An aspartate on a loop of the target, flanked by small and hydrophobic residues, is the most distinctive feature of this site. The target is an acyl-ACP thioesterase domain-containing protein from Limosilactobacillus, and the binder is an antibody Fv.

Target sequence: MKFREKIITAYQAPKVKRVPRGRRPKPIAADVLLTEKRYHVRYFDLDANRHVNNARYFDWLLDPLGEQFLTTHQLKSFSIQYHQEVRADHDITSEFTMADPHTSLHQIKSNGKLCTKAKFSWLG

Starting antibody: VH: QVQLVQSGSEVKKPGASVTVSCKASGYISTNSPIHWVRQAPGQGLEWIGWIELDNDNTNYGQKFEDRVSMTRETSISTAYMELRSLRSDDTAVYYCLTRKIKNSNLFAYWGQGTLVTVSS VL: DIQMTQSPSTLSASVGDRVTITCRASQTIIDALAWYQQKPGKAPNILIYKASSLENGVPARFSGGGSGTEFTLTISGLQPDDFATYYCQQNYMYKETFGQGTKVEIK

Co-folded model of the target and the binder:
Amino acid sequence: MKFREKIITAYQAPKVKRVPRGRRPKPIAADVLLTEKRYHVRYFDLDANRHVNNARYFDWLLDPLGEQFLTTHQLKSFSIQYHQEVRADHDITSEFTMADPHTSLHQIKSNGKLCTKAKFSWLG
Amino acid sequence: QVQLVQSGSEVKKPGASVTVSCKASGYISTNSPIHWVRQAPGQGLEWIGWIELDNDNTNYGQKFEDRVSMTRETSISTAYMELRSLRSDDTAVYYCLTRKIKNSNLFAYWGQGTLVTVSS
Amino acid sequence: DIQMTQSPSTLSASVGDRVTITCRASQTIIDALAWYQQKPGKAPNILIYKASSLENGVPARFSGGGSGTEFTLTISGLQPDDFATYYCQQNYMYKETFGQGTKVEIK
């Protein structure tokens, strides 16, 4: 992904050098039927500890925005909050809404359970 | 079953304010917003804004940002919309609306509407 | 704000006709589009959400199509109960917007 930045986990701040942390993503309003895409979690999406690698999460979060959006906007900043691990051989849905023209709010669910929330800020 | 019951009609003079209430019953979701939509006589639907019942999050249409306030009283499941500095072109039926998602299906519930008449 | 433009503004049709109403968005909204039906003196009722998903209890003669910036509502075999005004609405952004409406009249 040419527009990606490093993913930052904001819950606990151990003494580790990091890129700047984003703020916690705002909750998406409950009645918004989000634009979504479904993805199947493959074995190769996992790392040696059977966790989905961060680059795959980034792809799943952004792909639903579509080519025209992604080629006409620059990523300014982002924050991602992980709630629950995604498992191989399960489907996930990646959903988003635009809070305003420069802010997208995202979530990933598996079996109806929230796995990830994210907020992306955009230039363009 | 979800029901939205609104306060009764109002007659106001230009420059005054009006507050319309919307009482919800049968809710399951804790963060579903209440939307407000109006319709002037012979005109289309116009979105005013929303408020979430469980927090202070609001979003207002640009046209209304300077004149509208939406509030809530969670203990009685009631949302309020105040429109200030009324003008004659604010005469409309004001609806509250909520939507509920259950098993990936959308359900939409509208209040009965509140007529607000602004006349000298 | 995202502008929603409906066409036609008024449509005259007979019972049994197939009618199509178009809604255009000023930018892509992907599939974040709902259709509402309103009869005089009543609150609107939702027919279609997410561009093509039929609301529970809505007759199968109603269908939604399109994505991106161009959307349609089609009524196949118009019934007397279908003479009403129809609105599209986007919820791609938090600041939602309605189309101006299409009135479907008899004859």

Numbering runs sequentially along each chain, and antibody residues are labelled heavy or light. The aspartate is target D31. Its loop leads into a strand bearing target T35 and E36, and the site also takes in the stretch from target F96 to P101. All structures and effects here come from prediction, not measurement, and real binding may differ. Each round alters the template, meaning the best design so far, and is judged against it.

## Round 1: heavy R99A + light Y92Q

Heavy R99, in CDR-H3, forms a salt bridge with target D31. Light Y92, in CDR-L3, lies against target F96 and M98 and hydrogen bonds through its backbone to T97 and M98. Here is the call for the pair: predicted binding is sharply down. The model cannot place the antibody reliably. Losing either the charge or the ring could be responsible.

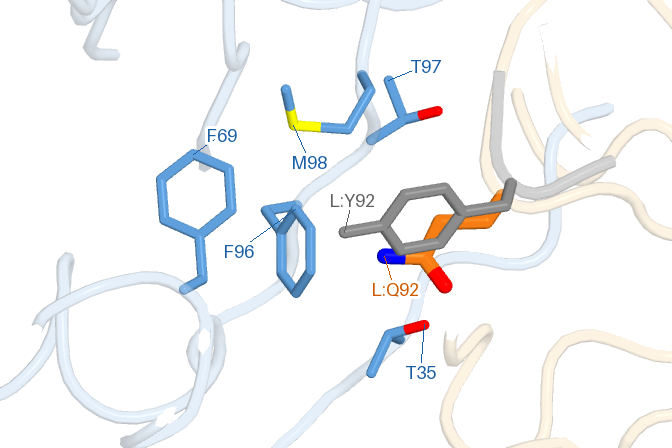
Light Y92Q, laid onto the template's pose near target F96, T97 and M98, with the old side chain gray, the new one orange and the target blue. Throughout, dashed lines are the polar contacts of just the one model drawn; the description keeps to bonds found in a majority of the models.

## Round 2: light I30N

Light I30, in CDR-L1, rests against target T35 and F96. Binding-wise, the I30N variant is predicted to be impaired. The asparagine keeps touching target T35 and adds a hydrogen bond to it, but loses F96. In these surroundings, the polar bond apparently does not repay the lost hydrophobic contact.

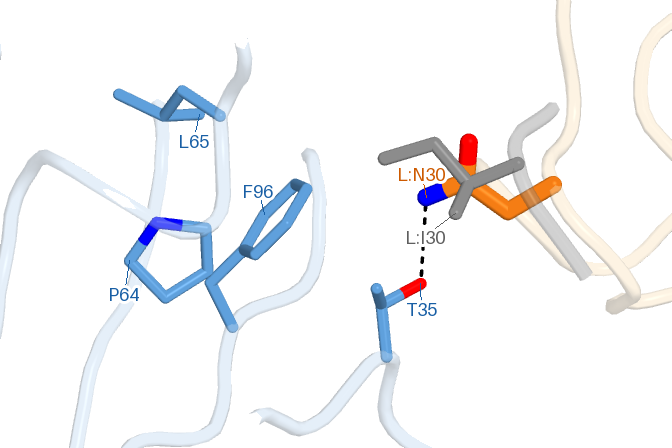
Light I30N beside target T35 and F96.

## Round 3: light A32L

Light A32, also in CDR-L1, only grazes target T35. With A32L, the antibody's predicted grip is greatly loosened. No dependable complex emerges. Perhaps the larger side chain is hard to accommodate among its present neighbours, but there are no contacts to confirm that.

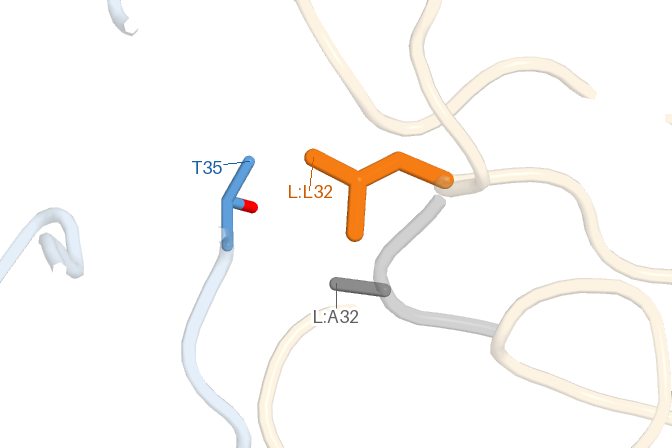
Light A32L beside target T35.

## Round 4: light K50L + M93I

Light K50, in CDR-L2, makes a salt bridge with target E36, while light M93, in CDR-L3, lies along target M98, D100 and P101. For predicted binding, the pair is strongly detrimental, and the docking becomes uncertain. Leucine cannot pair with a carboxylate, and isoleucine is stiffer and shorter than methionine. Either could matter.

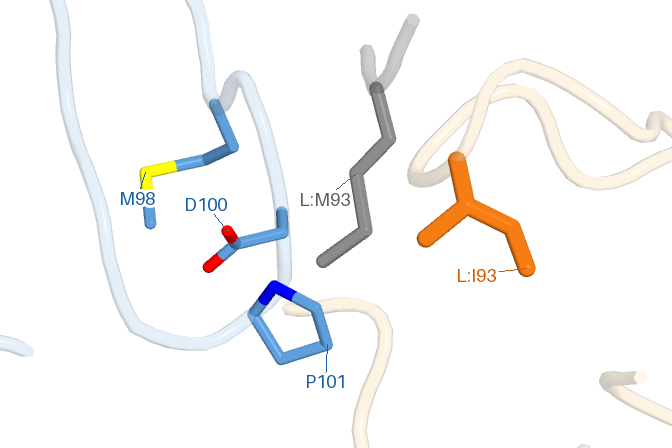
Light M93I with target M98, D100 and P101.

## Round 5: light M93N

This time light M93, with its contacts to target M98, D100 and P101, changes alone. The call for M93N is that predicted binding is far down, with no trustworthy placement. A short polar amide is probably a poor substitute for a flexible, nonpolar chain against methionine and proline.

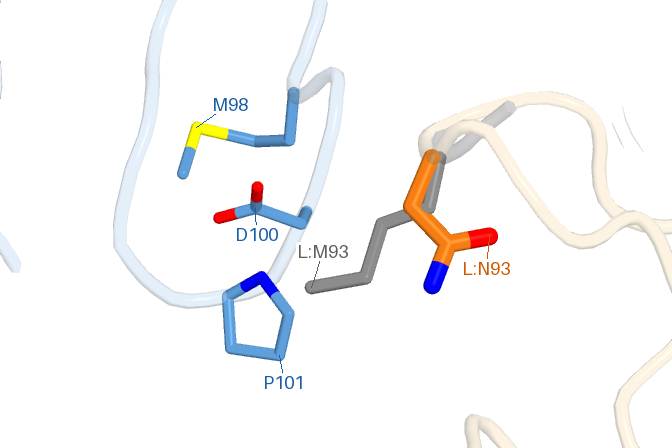
Light M93N, laid onto the template's pose near target M98, D100 and P101.

## Round 6: light I30T + Y92F

Light I30 and Y92 both touch target F96, with the isoleucine also reaching T35 and the tyrosine M98. Binding-wise, the variant is expected to be severely impaired. Its position on the target is unresolved. Phenylalanine keeps the ring and drops only the hydroxyl, but threonine trims a hydrophobic neighbour at the same time, so neither can be singled out.

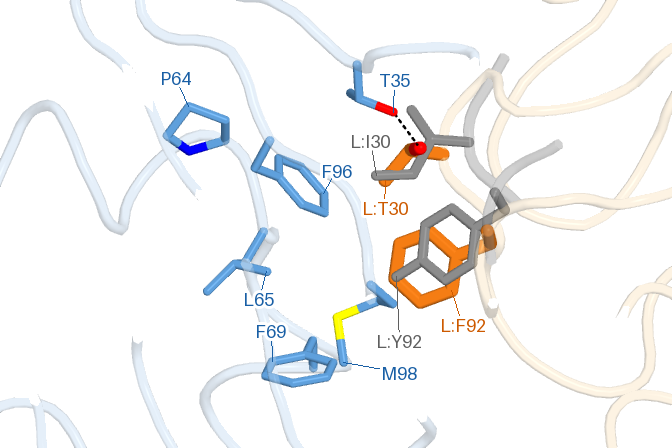
Light I30T + Y92F with target T35, F96 and M98.

## Round 7: light M93A

Alanine cuts light M93 back to a methyl group where it meets target M98, D100 and P101. The modelled grip is much loosened, and no convincing complex forms. Taken with asparagine, this suggests that methionine's reach matters and that being nonpolar is not enough.

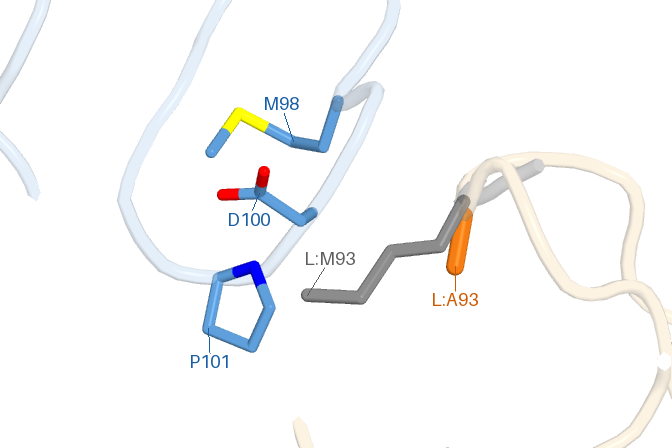
Light M93A, laid onto the template's pose near target M98, D100 and P101.

## Round 8: heavy I101V

Heavy I101, in CDR-H3, sits against target D31, V32 and L33. For predicted binding, I101V is about neutral, and the template stays. Valine retains only target D31, while heavy N31 gains a backbone hydrogen bond with target A30. Either the lost contacts contribute little or the new bond offsets them.

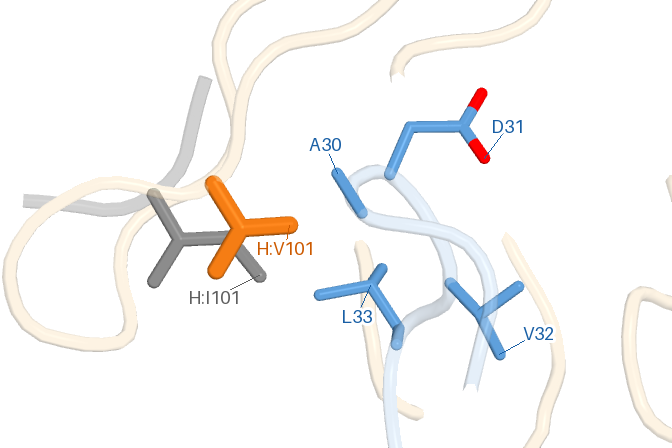
Heavy I101V with target D31, V32 and L33.

## Round 9: light Y94F

Light Y94, in CDR-L3, bridges both parts of the site. It touches target T97, A99 and L105, pairs backbones with M98, and hydrogen bonds to the backbone of A29. The call for Y94F is that predicted binding is down. Phenylalanine keeps the ring contacts and backbone pairing and adds target V32, while heavy N31 gains contacts along target I28 to A30. The bond from the hydroxyl to target A29 is gone, however, which is the likely cost.

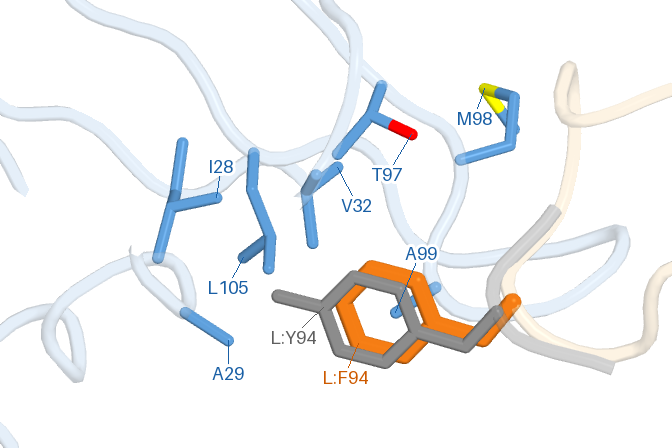
Light Y94F among target A29, V32, T97, M98, A99 and L105.

## Round 10: light Y92L

Leucine replaces light Y92, whose ring lies against target F96 and M98. Binding-wise, the variant is predicted to be badly impaired, and the model settles on no arrangement. Leucine can still offer backbone hydrogen bonds, so the side chain seems to matter. A broad aromatic face probably suits phenylalanine and methionine better than a branched aliphatic one.

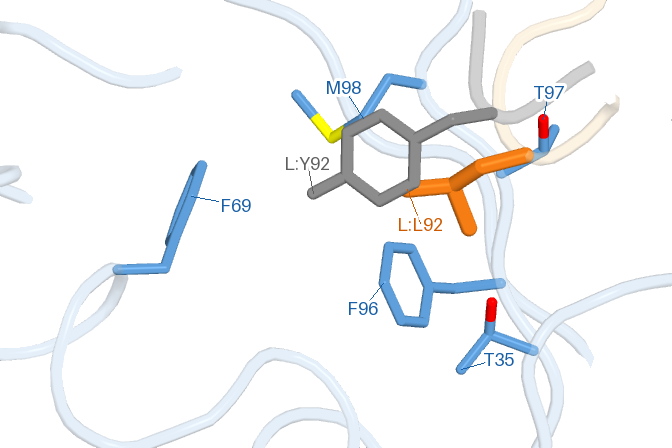
Light Y92L, laid onto the template's pose near target F96, T97 and M98.

## Round 11: light Y49F + Y94N

Light Y49, a framework residue, leans on target L33, and light Y94 links target A29 with T97, A99 and L105. With both changed, the predicted grip is drastically loosened and the placement is unreliable. I suspect Y94N, since it removes the ring as well as the hydroxyl, but Y49F is not tested separately.

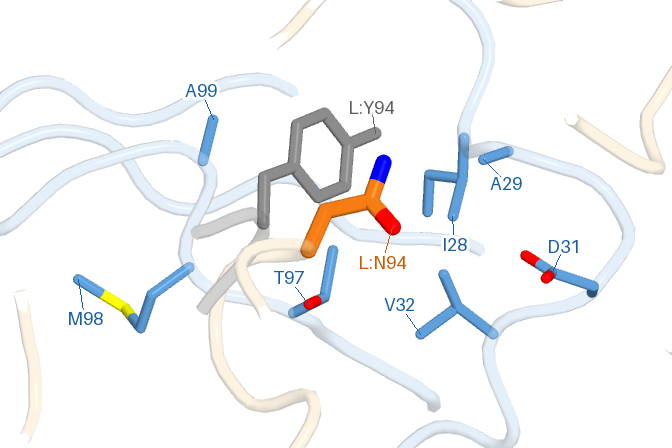
Light Y94N, laid onto the template's pose near target A29, V32, T97 and A99.

## Round 12: heavy R99E + L106I

In CDR-H3, heavy R99 pairs with target D31 and heavy L106 touches target L33. For predicted binding, the combination is highly detrimental, leaving no credible complex. Glutamate would put a negative charge near the target's aspartate, a plausible source of repulsion, though the altered branching at heavy 106 may also contribute.

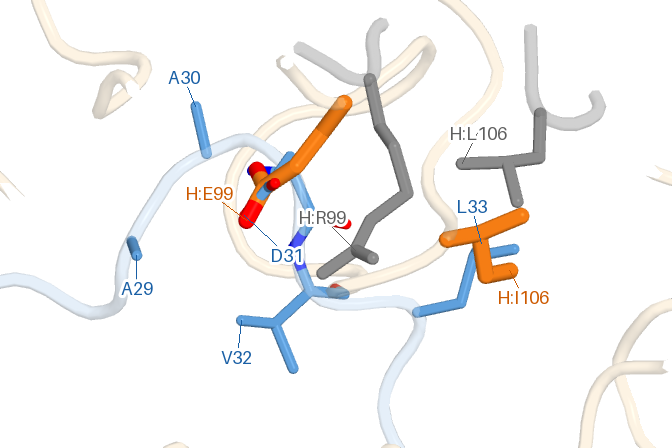
Heavy R99E + L106I, laid onto the template's pose near target D31 and L33.

## Round 13: heavy S32Y

Heavy S32, in CDR-H1, just brushes target A30. Here is the call for S32Y: predicted binding is steeply down. The model finds no firm docking. A bulky ring may crowd the target loop where serine fits easily.

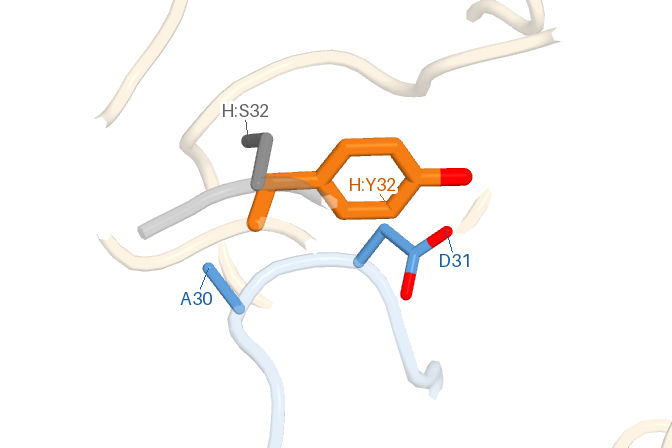
Heavy S32Y, laid onto the template's pose near target A30 and D31.

## Round 14: light K95R

Light K95, in CDR-L3, has no consistent contact with the target. Binding-wise, the K95R variant is predicted to be improved, and it becomes the template. Arginine makes no consistent contact either, so the contacts do not explain the gain. An indirect effect on the loop carrying light Y92 to Y94 is conceivable.

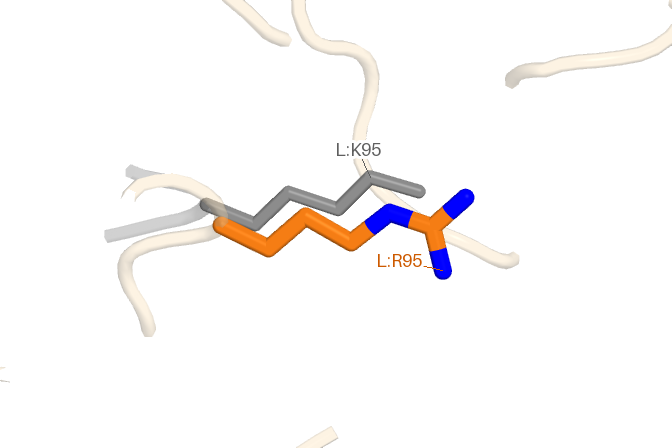
Light K95R, with no target residue close enough to be drawn.

## Round 15: light I30N + A32L

In the template, now carrying light K95R, light I30 touches target T35 and F96, and light A32 makes no lasting contact. With both changed, the predicted grip is greatly tightened, and the pair is carried forward.

Light N30 hydrogen bonds to target T35, while light L32 nestles against target L33, L34 and T35. The heavy chain adjusts too. Heavy S32 gains a hydrogen bond to target D31, and heavy W50 and E52 pick up target V32 and A29, respectively. Heavy P33, H35 and R99 lose contacts with target D31.

Each change did harm alone in the starting antibody. Perhaps asparagine leaves room for leucine, which in turn makes up the hydrophobic contact that isoleucine supplied. The pair is only tested alongside light K95R, though, so it may also depend on that change.

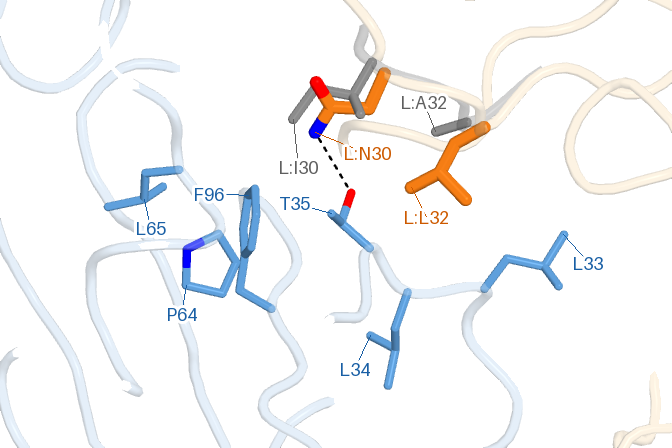
Light I30N + A32L with target L33, L34, T35 and F96.

## What this target wants

The best design carries light I30N + A32L + K95R. Its interface is confidently modelled, and it is predicted to bind far better than the start.

Final antibody: VH: QVQLVQSGSEVKKPGASVTVSCKASGYISTNSPIHWVRQAPGQGLEWIGWIELDNDNTNYGQKFEDRVSMTRETSISTAYMELRSLRSDDTAVYYCLTRKIKNSNLFAYWGQGTLVTVSS VL: DIQMTQSPSTLSASVGDRVTITCRASQTINDLLAWYQQKPGKAPNILIYKASSLENGVPARFSGGGSGTEFTLTISGLQPDDFATYYCQQNYMYRETFGQGTKVEIK

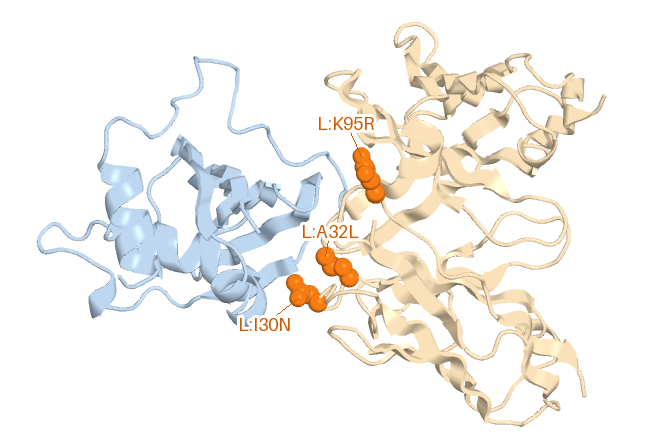
The whole final complex, with the target pale blue, the antibody pale orange and the side chains that differ from the start as orange spheres.

The predictions favor an intact CDR-L3 along target F96 to P101, with backbone hydrogen bonds to M98. That means an aromatic tyrosine at light 92, a long, flexible methionine at light 93, and a tyrosine at light 94 whose hydroxyl reaches the backbone of target A29. Arginine is preferred at light 95, for reasons that remain unclear.

Around target L33 to T35, they favor leucine at light 32 together with a hydrogen-bonding asparagine at light 30. Light Y49 and heavy L106 and I101 add hydrophobic cover for target L33, although valine is tolerated at heavy 101 in the starting antibody.

The target's acidic residues have positive partners in the final model, though neither pairing is tested alone. Light K50 meets target E36, and heavy K100, rather than R99, now forms the salt bridge with target D31, supported by a hydrogen bond from heavy S32.

The predictions argue against shortening light 92 or 93, removing the hydroxyl at light 94, adding bulk at heavy 32 and, less certainly, placing an acid near target D31. They also caution against making either light I30N or A32L without the other.